# Redesigning a nanobody against HypA

The target is the hydrogenase maturation factor HypA from Synergistota.

Target sequence: MHEMSIVEALMEQIMKMAEEGKWEAVTRVRLKVGVMRQIVPDILEFCFEVASKGTIMEGAVLDIEEVPLSIKCDECGYEWDDKEFLGLCPKCNSIDVNVLNGMELELTNLEVEIRNAEACGR

Starting nanobody, numbered sequentially along its chain: QVQLVETGGGLVQPGGSLKLSCAASGSTSSIFWMGWYRQAPGKQRELVATMYSDGNTNSEDSVKGRFTISRDNAKNTVYLQMNSLKPEDTAVYYCNAFDDGPDNKIYWGQGTQVTVSS

Modelled complex:
């Protein structure tokens, strides 16, 4: 499943950061995901819930911001949100277009808990 | 740059089969996925099937069990095997590819017409 492969790579990255930062828990993971990645948010959330069990990410909220397809025509300069995925400039019918947004796959934020030395009772 | 060429469209009777091909050429080493979309007259372009670089596939529910995406050994050509074709499958079929290289580009083919008619 494509979504599970993404979750596995994401968690590997987060676990490396957690070891360096000595995090005790991850409570929220924020992703920015472009629609052209063809990722189903509900499936990605389910895969994350399954894969995070037994880790410091268990119970964390996976917060996905979907980024729509935004295009600029290189012939006439018109910019539009291409909800129909036509790939044609609506003003001049050119196919010479450039994608401005909609191809993102980014970890944008983590909310974490770090050990409180006072609370640990060393 | 990546160029995509679709072949295999045509006229077919209901219940028939077609196999579409999409050959990618040029700088293809960073292709993350290749896919098939279709657009029927008066309708929005819709996703049909996707082949990811890791070999995973996905397809829309309306074509599951009838359409199968596959690829060649060199991983530069994808195929869409279309079986049990219905009049509602009539559309222009487009191949596309997402290149996850430095420029993050999406490439489209020019499309191939599939007509299912009795």

All structures and effects on binding described here are a prediction model's judgments rather than measurements.

## 1. Mutant N56P/I106E

The starting nanobody is the first baseline, and the model cannot place it reliably on HypA, so its contacts are unknown. What happens when N56 in CDR2 becomes proline and I106 in CDR3 becomes glutamate?

The modelled interaction gets weaker, and the placement stays uncertain. Proline restricts the backbone and glutamate adds a charge, but their effects cannot be separated here.

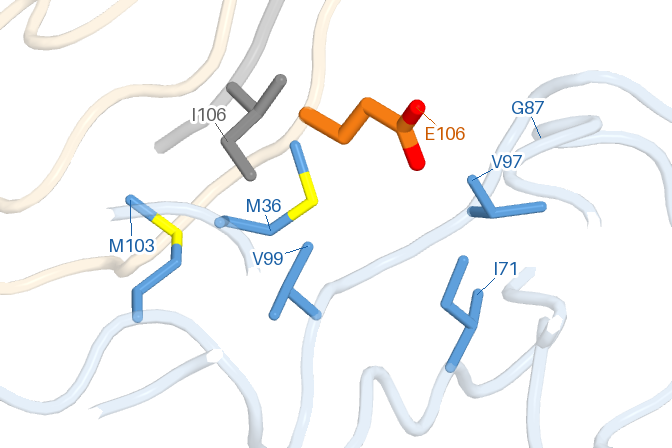
I106E near target M36, G87, V97 and V99, with the old side chain gray, the new one orange and target residues blue. The close-ups each come from a single predicted structure, whose polar contacts are dashed; the discussion ignores those that don't recur across predictions.

## 2. Mutant F32E/W33D

The nanobody's F32 and W33 are aromatic neighbours in CDR1, with no known partners. How does making both acidic affect the prediction?

Predicted binding is weaker. There is still no dependable pose, so no contact explains the result, though losing so much nonpolar surface could contribute.

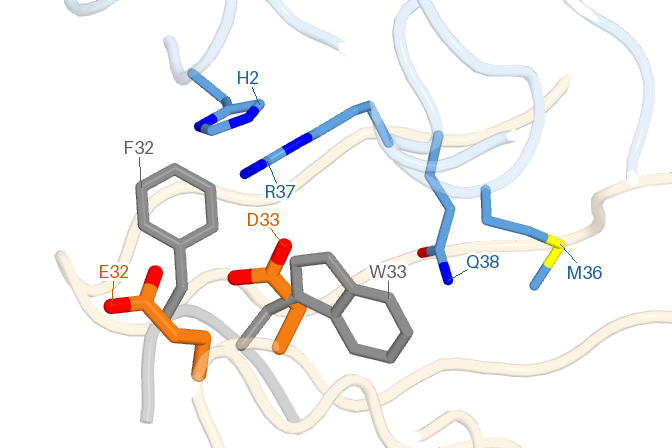
F32E and W33D with target H2, M36, R37 and Q38.

## 3. Mutant I106F

The contacts of I106 in CDR3 are still undefined. What does a larger, aromatic side chain do there?

This mutant is less likely to bind, by the model. Its position on HypA remains unresolved, so a poor fit for the ring is only a guess.

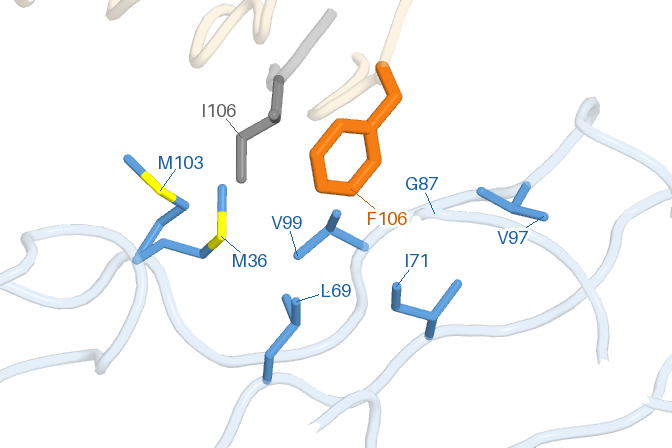
I106F with target M36, L69, G87, V97 and V99.

## 4. Mutant N56Q

N56 in CDR2 has no established partner either. Does lengthening its amide side chain by one carbon matter?

Predicted binding is essentially unchanged, and the baseline keeps N56. The chemistry is similar, but without a trustworthy pose the result says little about this position.

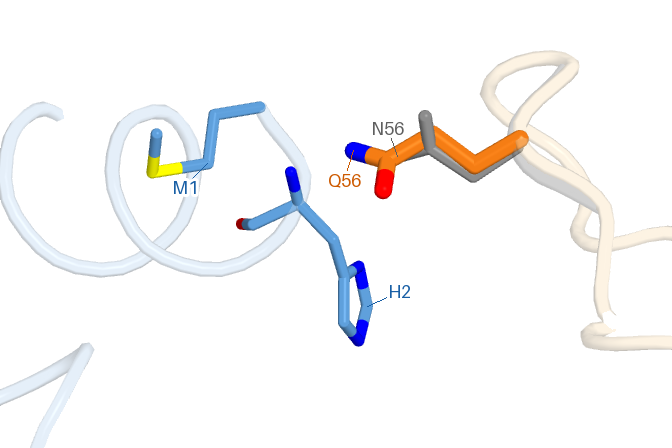
N56Q with target M1 and H2, the old binder laid onto the new pose.

## 5. Mutant F98G

F98 lies in CDR3, its contacts also unknown. What follows from removing its side chain?

The modelled interaction weakens, and the pose remains unclear. Glycine gives up a hydrophobic ring and loosens the backbone, either of which might be costly.

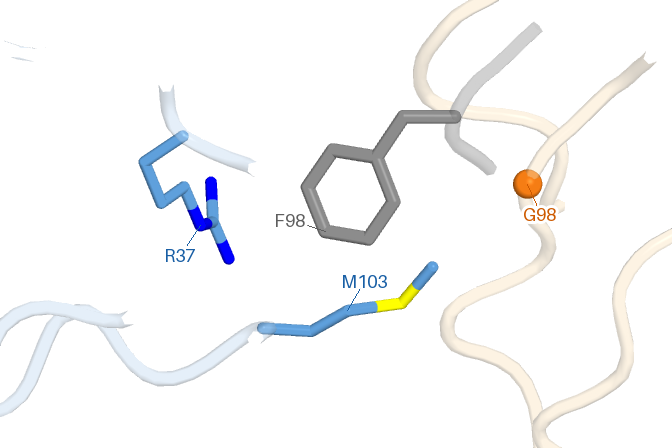
F98G with target R37 and M103.

## 6. Mutant W33R/K105R

Neither W33 in CDR1 nor K105 in CDR3 has defined contacts. What happens when both become arginine?

Predicted binding is stronger, and this mutant becomes the baseline. The model now settles on a pose. R33 rests against the target's M36, while R105 forms salt bridges with target D74 and D96 and a hydrogen bond to the backbone of V97. Arginine's broad, charged tip suits such an acidic patch, although neither replacement can be credited alone.

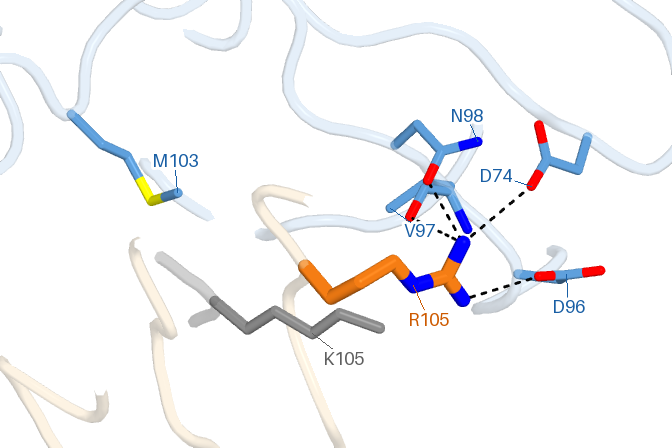
K105R with target D74, D96 and V97.

## 7. Mutant D100L/N104Y

In CDR3, D100 forms a salt bridge with the target's R37. N104 lies against target M103 and shares a backbone-to-backbone hydrogen bond with V99. How do leucine and tyrosine fare in their places?

By the model, the mutant is less likely to bind, and its placement becomes uncertain. Leucine cannot pair with the charge of R37, and tyrosine might crowd the backbone contact. Either could be responsible.

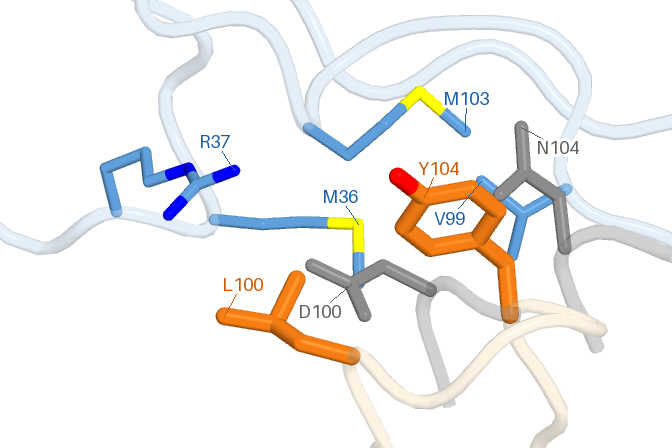
D100L and N104Y with target M36, R37, V99 and M103.

## 8. Mutant I106L

The nanobody's I106 sits against V99, on a strand of the target. What changes if its isomer, leucine, takes over?

The modelled interaction stays about as strong, so I106 is retained. L106 contacts target G87 and V97 instead. A similarly sized aliphatic group seems to serve equally well on this nonpolar surface.

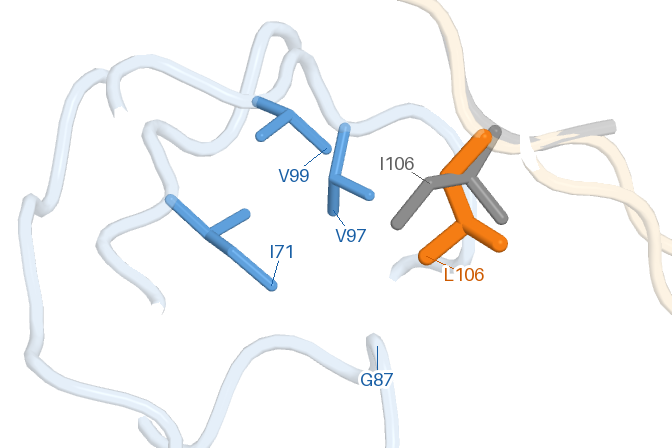
I106L with target G87, V97 and V99.

## 9. Mutant F98W

F98 in CDR3 contacts the target's M36 and M103. What is the effect of enlarging its ring to tryptophan?

Predicted binding becomes much stronger, and W98 joins the baseline. It keeps both methionine contacts and also reaches L69, F85 and G87 in the target's loops. The larger ring probably fills a hydrophobic hollow that phenylalanine only partly covers, which fits the earlier loss with glycine.

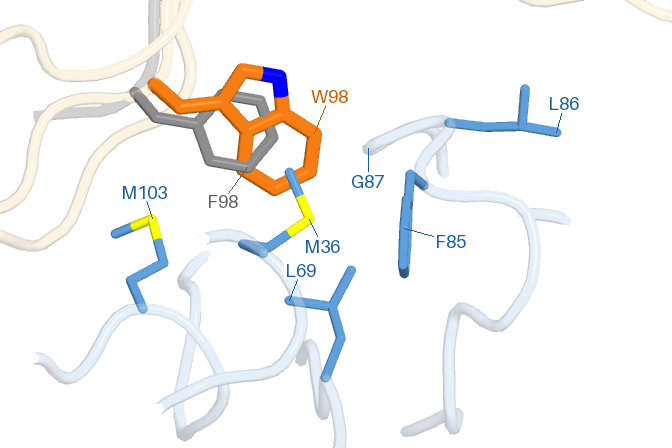
F98W with target M36, L69, F85, G87 and M103.

## 10. Mutant F32H/N96H

The nanobody's F32 nestles against target M36, R37 and M103, while its N96, at the base of CDR3, only grazes target L86. What does histidine at both positions do?

The modelled interaction gets far weaker, and no reliable pose remains. A smaller, more polar ring may suit the methionines poorly, but H96 could also disturb the base of the loop.

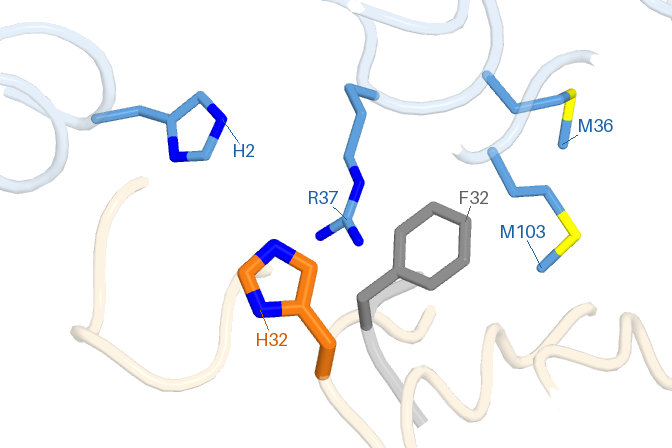
F32H with target H2, M36, R37 and M103.

## 11. Mutant D54S/I106N

D54 in CDR2 lies against the target's H2 and hydrogen-bonds to it. The nanobody's I106 now contacts target G87 and V99. How does the design respond to serine and asparagine at these sites?

It is much less likely to bind, by the model, which can no longer place it with confidence. Serine drops the negative charge beside a histidine, and asparagine brings a polar group to a nonpolar patch. The share of each is unknown.

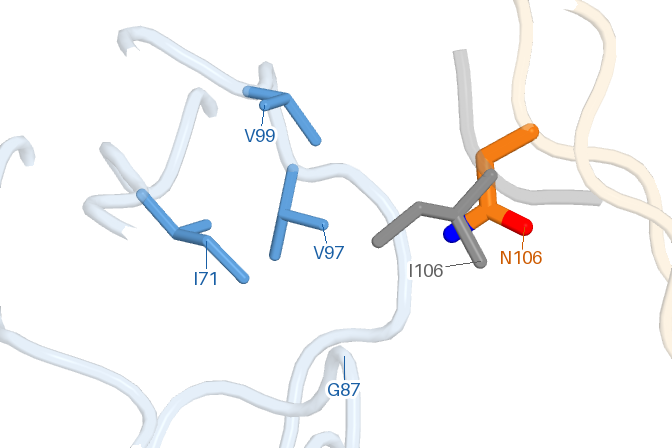
I106N with target I71, G87, V97 and V99.

## 12. Mutant I106E

With I106 still against the target's G87 and V99, what does glutamate do as the only replacement?

Predicted binding is far weaker, and the pose is lost. Burying a charge against nonpolar residues is probably the cost. Together with the leucine and phenylalanine mutants, this suggests that position 106 prefers a medium-sized aliphatic side chain.

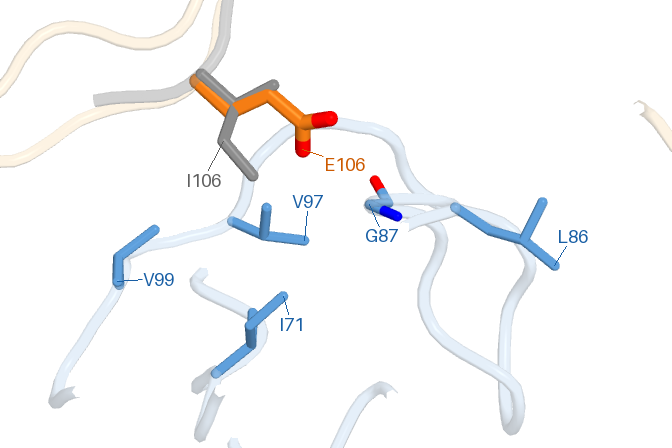
I106E with target I71, L86, G87, V97 and V99.

## 13. Mutant D54N

The nanobody's D54 touches and hydrogen-bonds to target H2. What happens if it keeps its shape but loses its charge?

The modelled interaction gets weaker. N54 only brushes target H2, R37 and Q38. Nearby, the nanobody's Y52 loses its contact with H2 and its bond to the M36 backbone, and F32 parts from R37. New contacts from W98 to target I71 and V99, and from D100 to M103, do not compensate. The carboxylate appears to help hold CDR2 against the target's first helix.

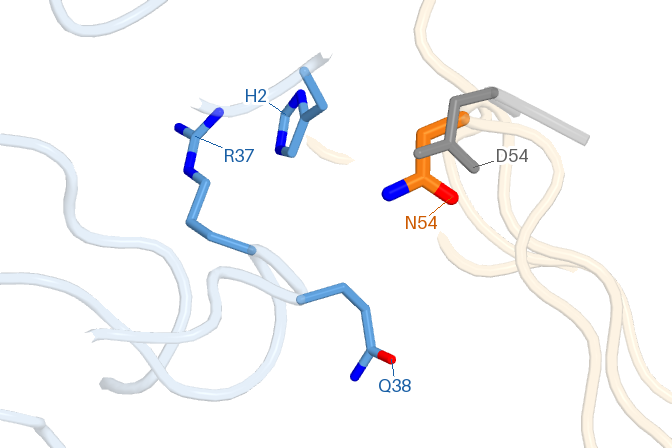
D54N with target H2, R37 and Q38, the old binder laid onto the new pose.

## 14. Mutant Y52F

Y52 in CDR2 rests on the target's H2, R37 and Q38, and hydrogen-bonds to Q38 and the backbone of M36. What does removing its hydroxyl do?

Predicted binding is much stronger, and F52 enters the baseline. The ring keeps its contacts, while the nanobody's R33 takes over the hydrogen bonds to Q38 and the M36 backbone. The hydroxyl may have been occupying partners that arginine serves better, so deleting a polar group need not leave them unsatisfied.

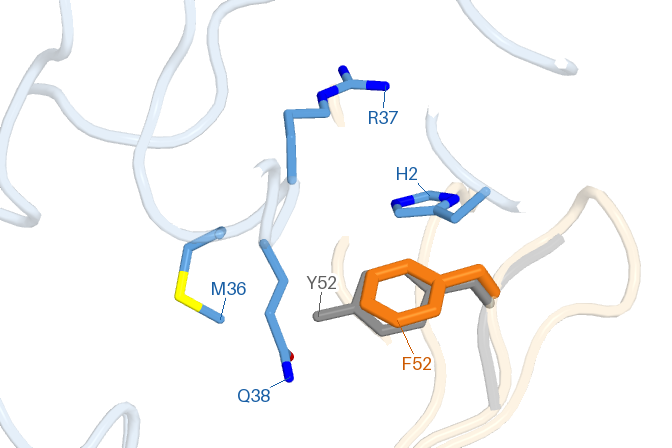
Y52F with target H2, M36, R37 and Q38.

## 15. Mutant W98M

The nanobody's W98 spans target M36, L69, F85, G87 and M103. How does methionine, hydrophobic but slim and flexible, compare?

The mutant is far less likely to bind, by the model. M98 reaches only the target's two methionines. The nanobody's R33 loses its side-on contact with M36 and its bond to Q38, and N56 trades the backbone of H2 for that of M1. N104 and R105 gain bonds to the backbone of target V99 and V97, without making up the loss. The hollow seems to need a broad ring as well as hydrophobicity.

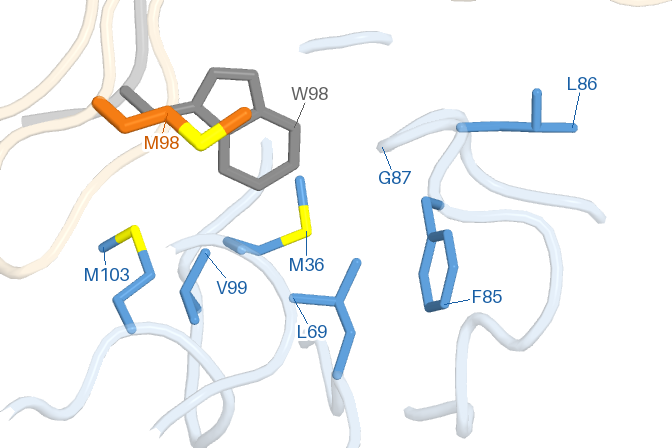
W98M with target M36, L69, F85, G87 and M103.

## 16. Mutant F32Y/D54H

The nanobody's F32 contacts target M36, R37 and M103, and its D54 hydrogen-bonds to H2 and lies against S5. What do tyrosine and histidine bring?

The modelled interaction weakens sharply. Y32 keeps the methionines but loses R37, while H54 touches H2 and Q38 without the hydrogen bond. The nanobody's R33 loses its hold on M36 and Q38, although W98 gains target I71 and V99 and N104 bonds to the V99 backbone. Losing the carboxylate may contribute, as with D54N, but the added hydroxyl could matter too.

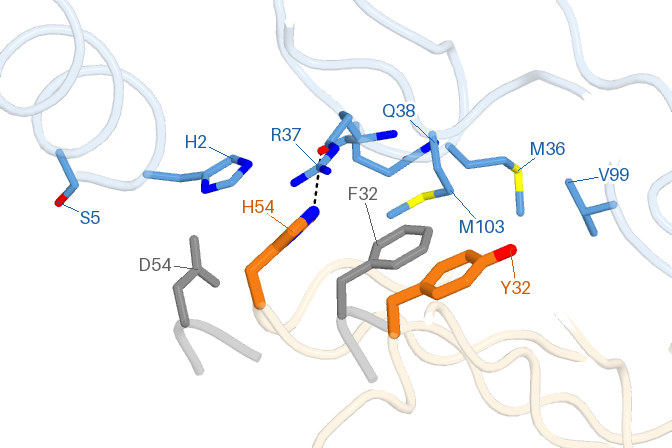
F32Y and D54H with target H2, S5, M36, R37, Q38 and M103.

## 17. Mutant F52Y/R105K

The nanobody's F52 lies against target H2, R37 and Q38. R105 now makes only glancing contact with target D96, V97 and M103. What happens when both return to their starting residues?

Predicted binding is far weaker. Y52 reclaims the hydrogen bonds to target Q38 and the M36 backbone, and R33 loses them. D54 also leaves target S5, while K105 merely skims M103. This mirrors Y52F and points to the hydroxyl, though a contribution from lysine cannot be excluded.

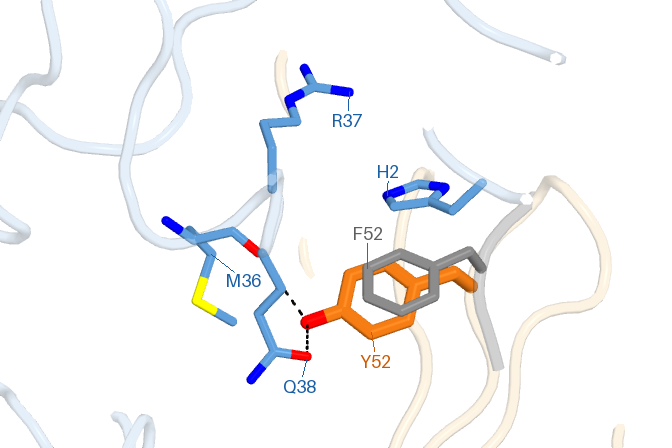
F52Y with target H2, M36, R37 and Q38.

## What the predictions favor

The best design is W33R/Y52F/F98W/K105R. It has a confidently modelled interface and much stronger predicted binding than the starting nanobody.

Final sequence: QVQLVETGGGLVQPGGSLKLSCAASGSTSSIFRMGWYRQAPGKQRELVATMFSDGNTNSEDSVKGRFTISRDNAKNTVYLQMNSLKPEDTAVYYCNAWDDGPDNRIYWGQGTQVTVSS

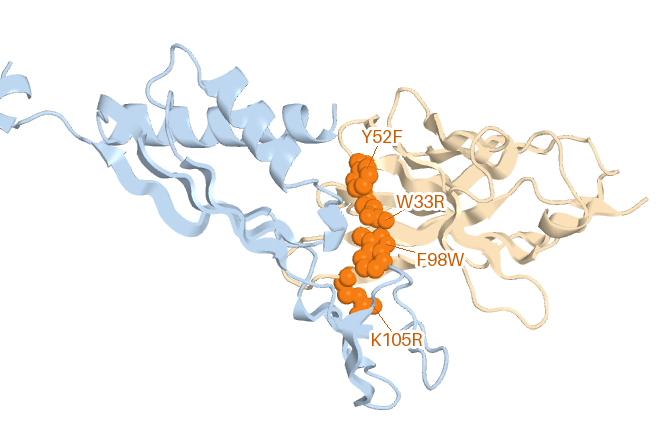
The whole final complex, with the target pale blue, the binder pale orange and the side chains that differ from the start as orange spheres.

The predictions favor a large aromatic residue, tryptophan, at binder position 98 to cover the target's M36, L69, F85, G87 and M103. Beside it, position 106 does best with isoleucine or leucine against the nonpolar surface around target G87 and V99.

Around the target's H2 and M36 to Q38, they favor phenylalanine at binder position 52, leaving R33 to make the hydrogen bonds, and aspartate at 54 to engage H2. Binder F32 against the methionines and D100 opposite R37 also look worth keeping, although each was changed only in paired replacements. R105 arrives together with R33, but its salt bridges do not persist, so its value is uncertain.

The nanobody's N56 and N104 add contacts with target H2 and M103, respectively. Its framework contributes too, though these positions are untested: Y37 bonds to the backbone of target F85 and touches L86, R45 meets L88, and W108 lies against L88 and I95.

The predictions argue against shrinking binder position 98, putting a negative charge or an aromatic ring at 106, neutralizing 54, or restoring a hydroxyl at 52 that competes with R33.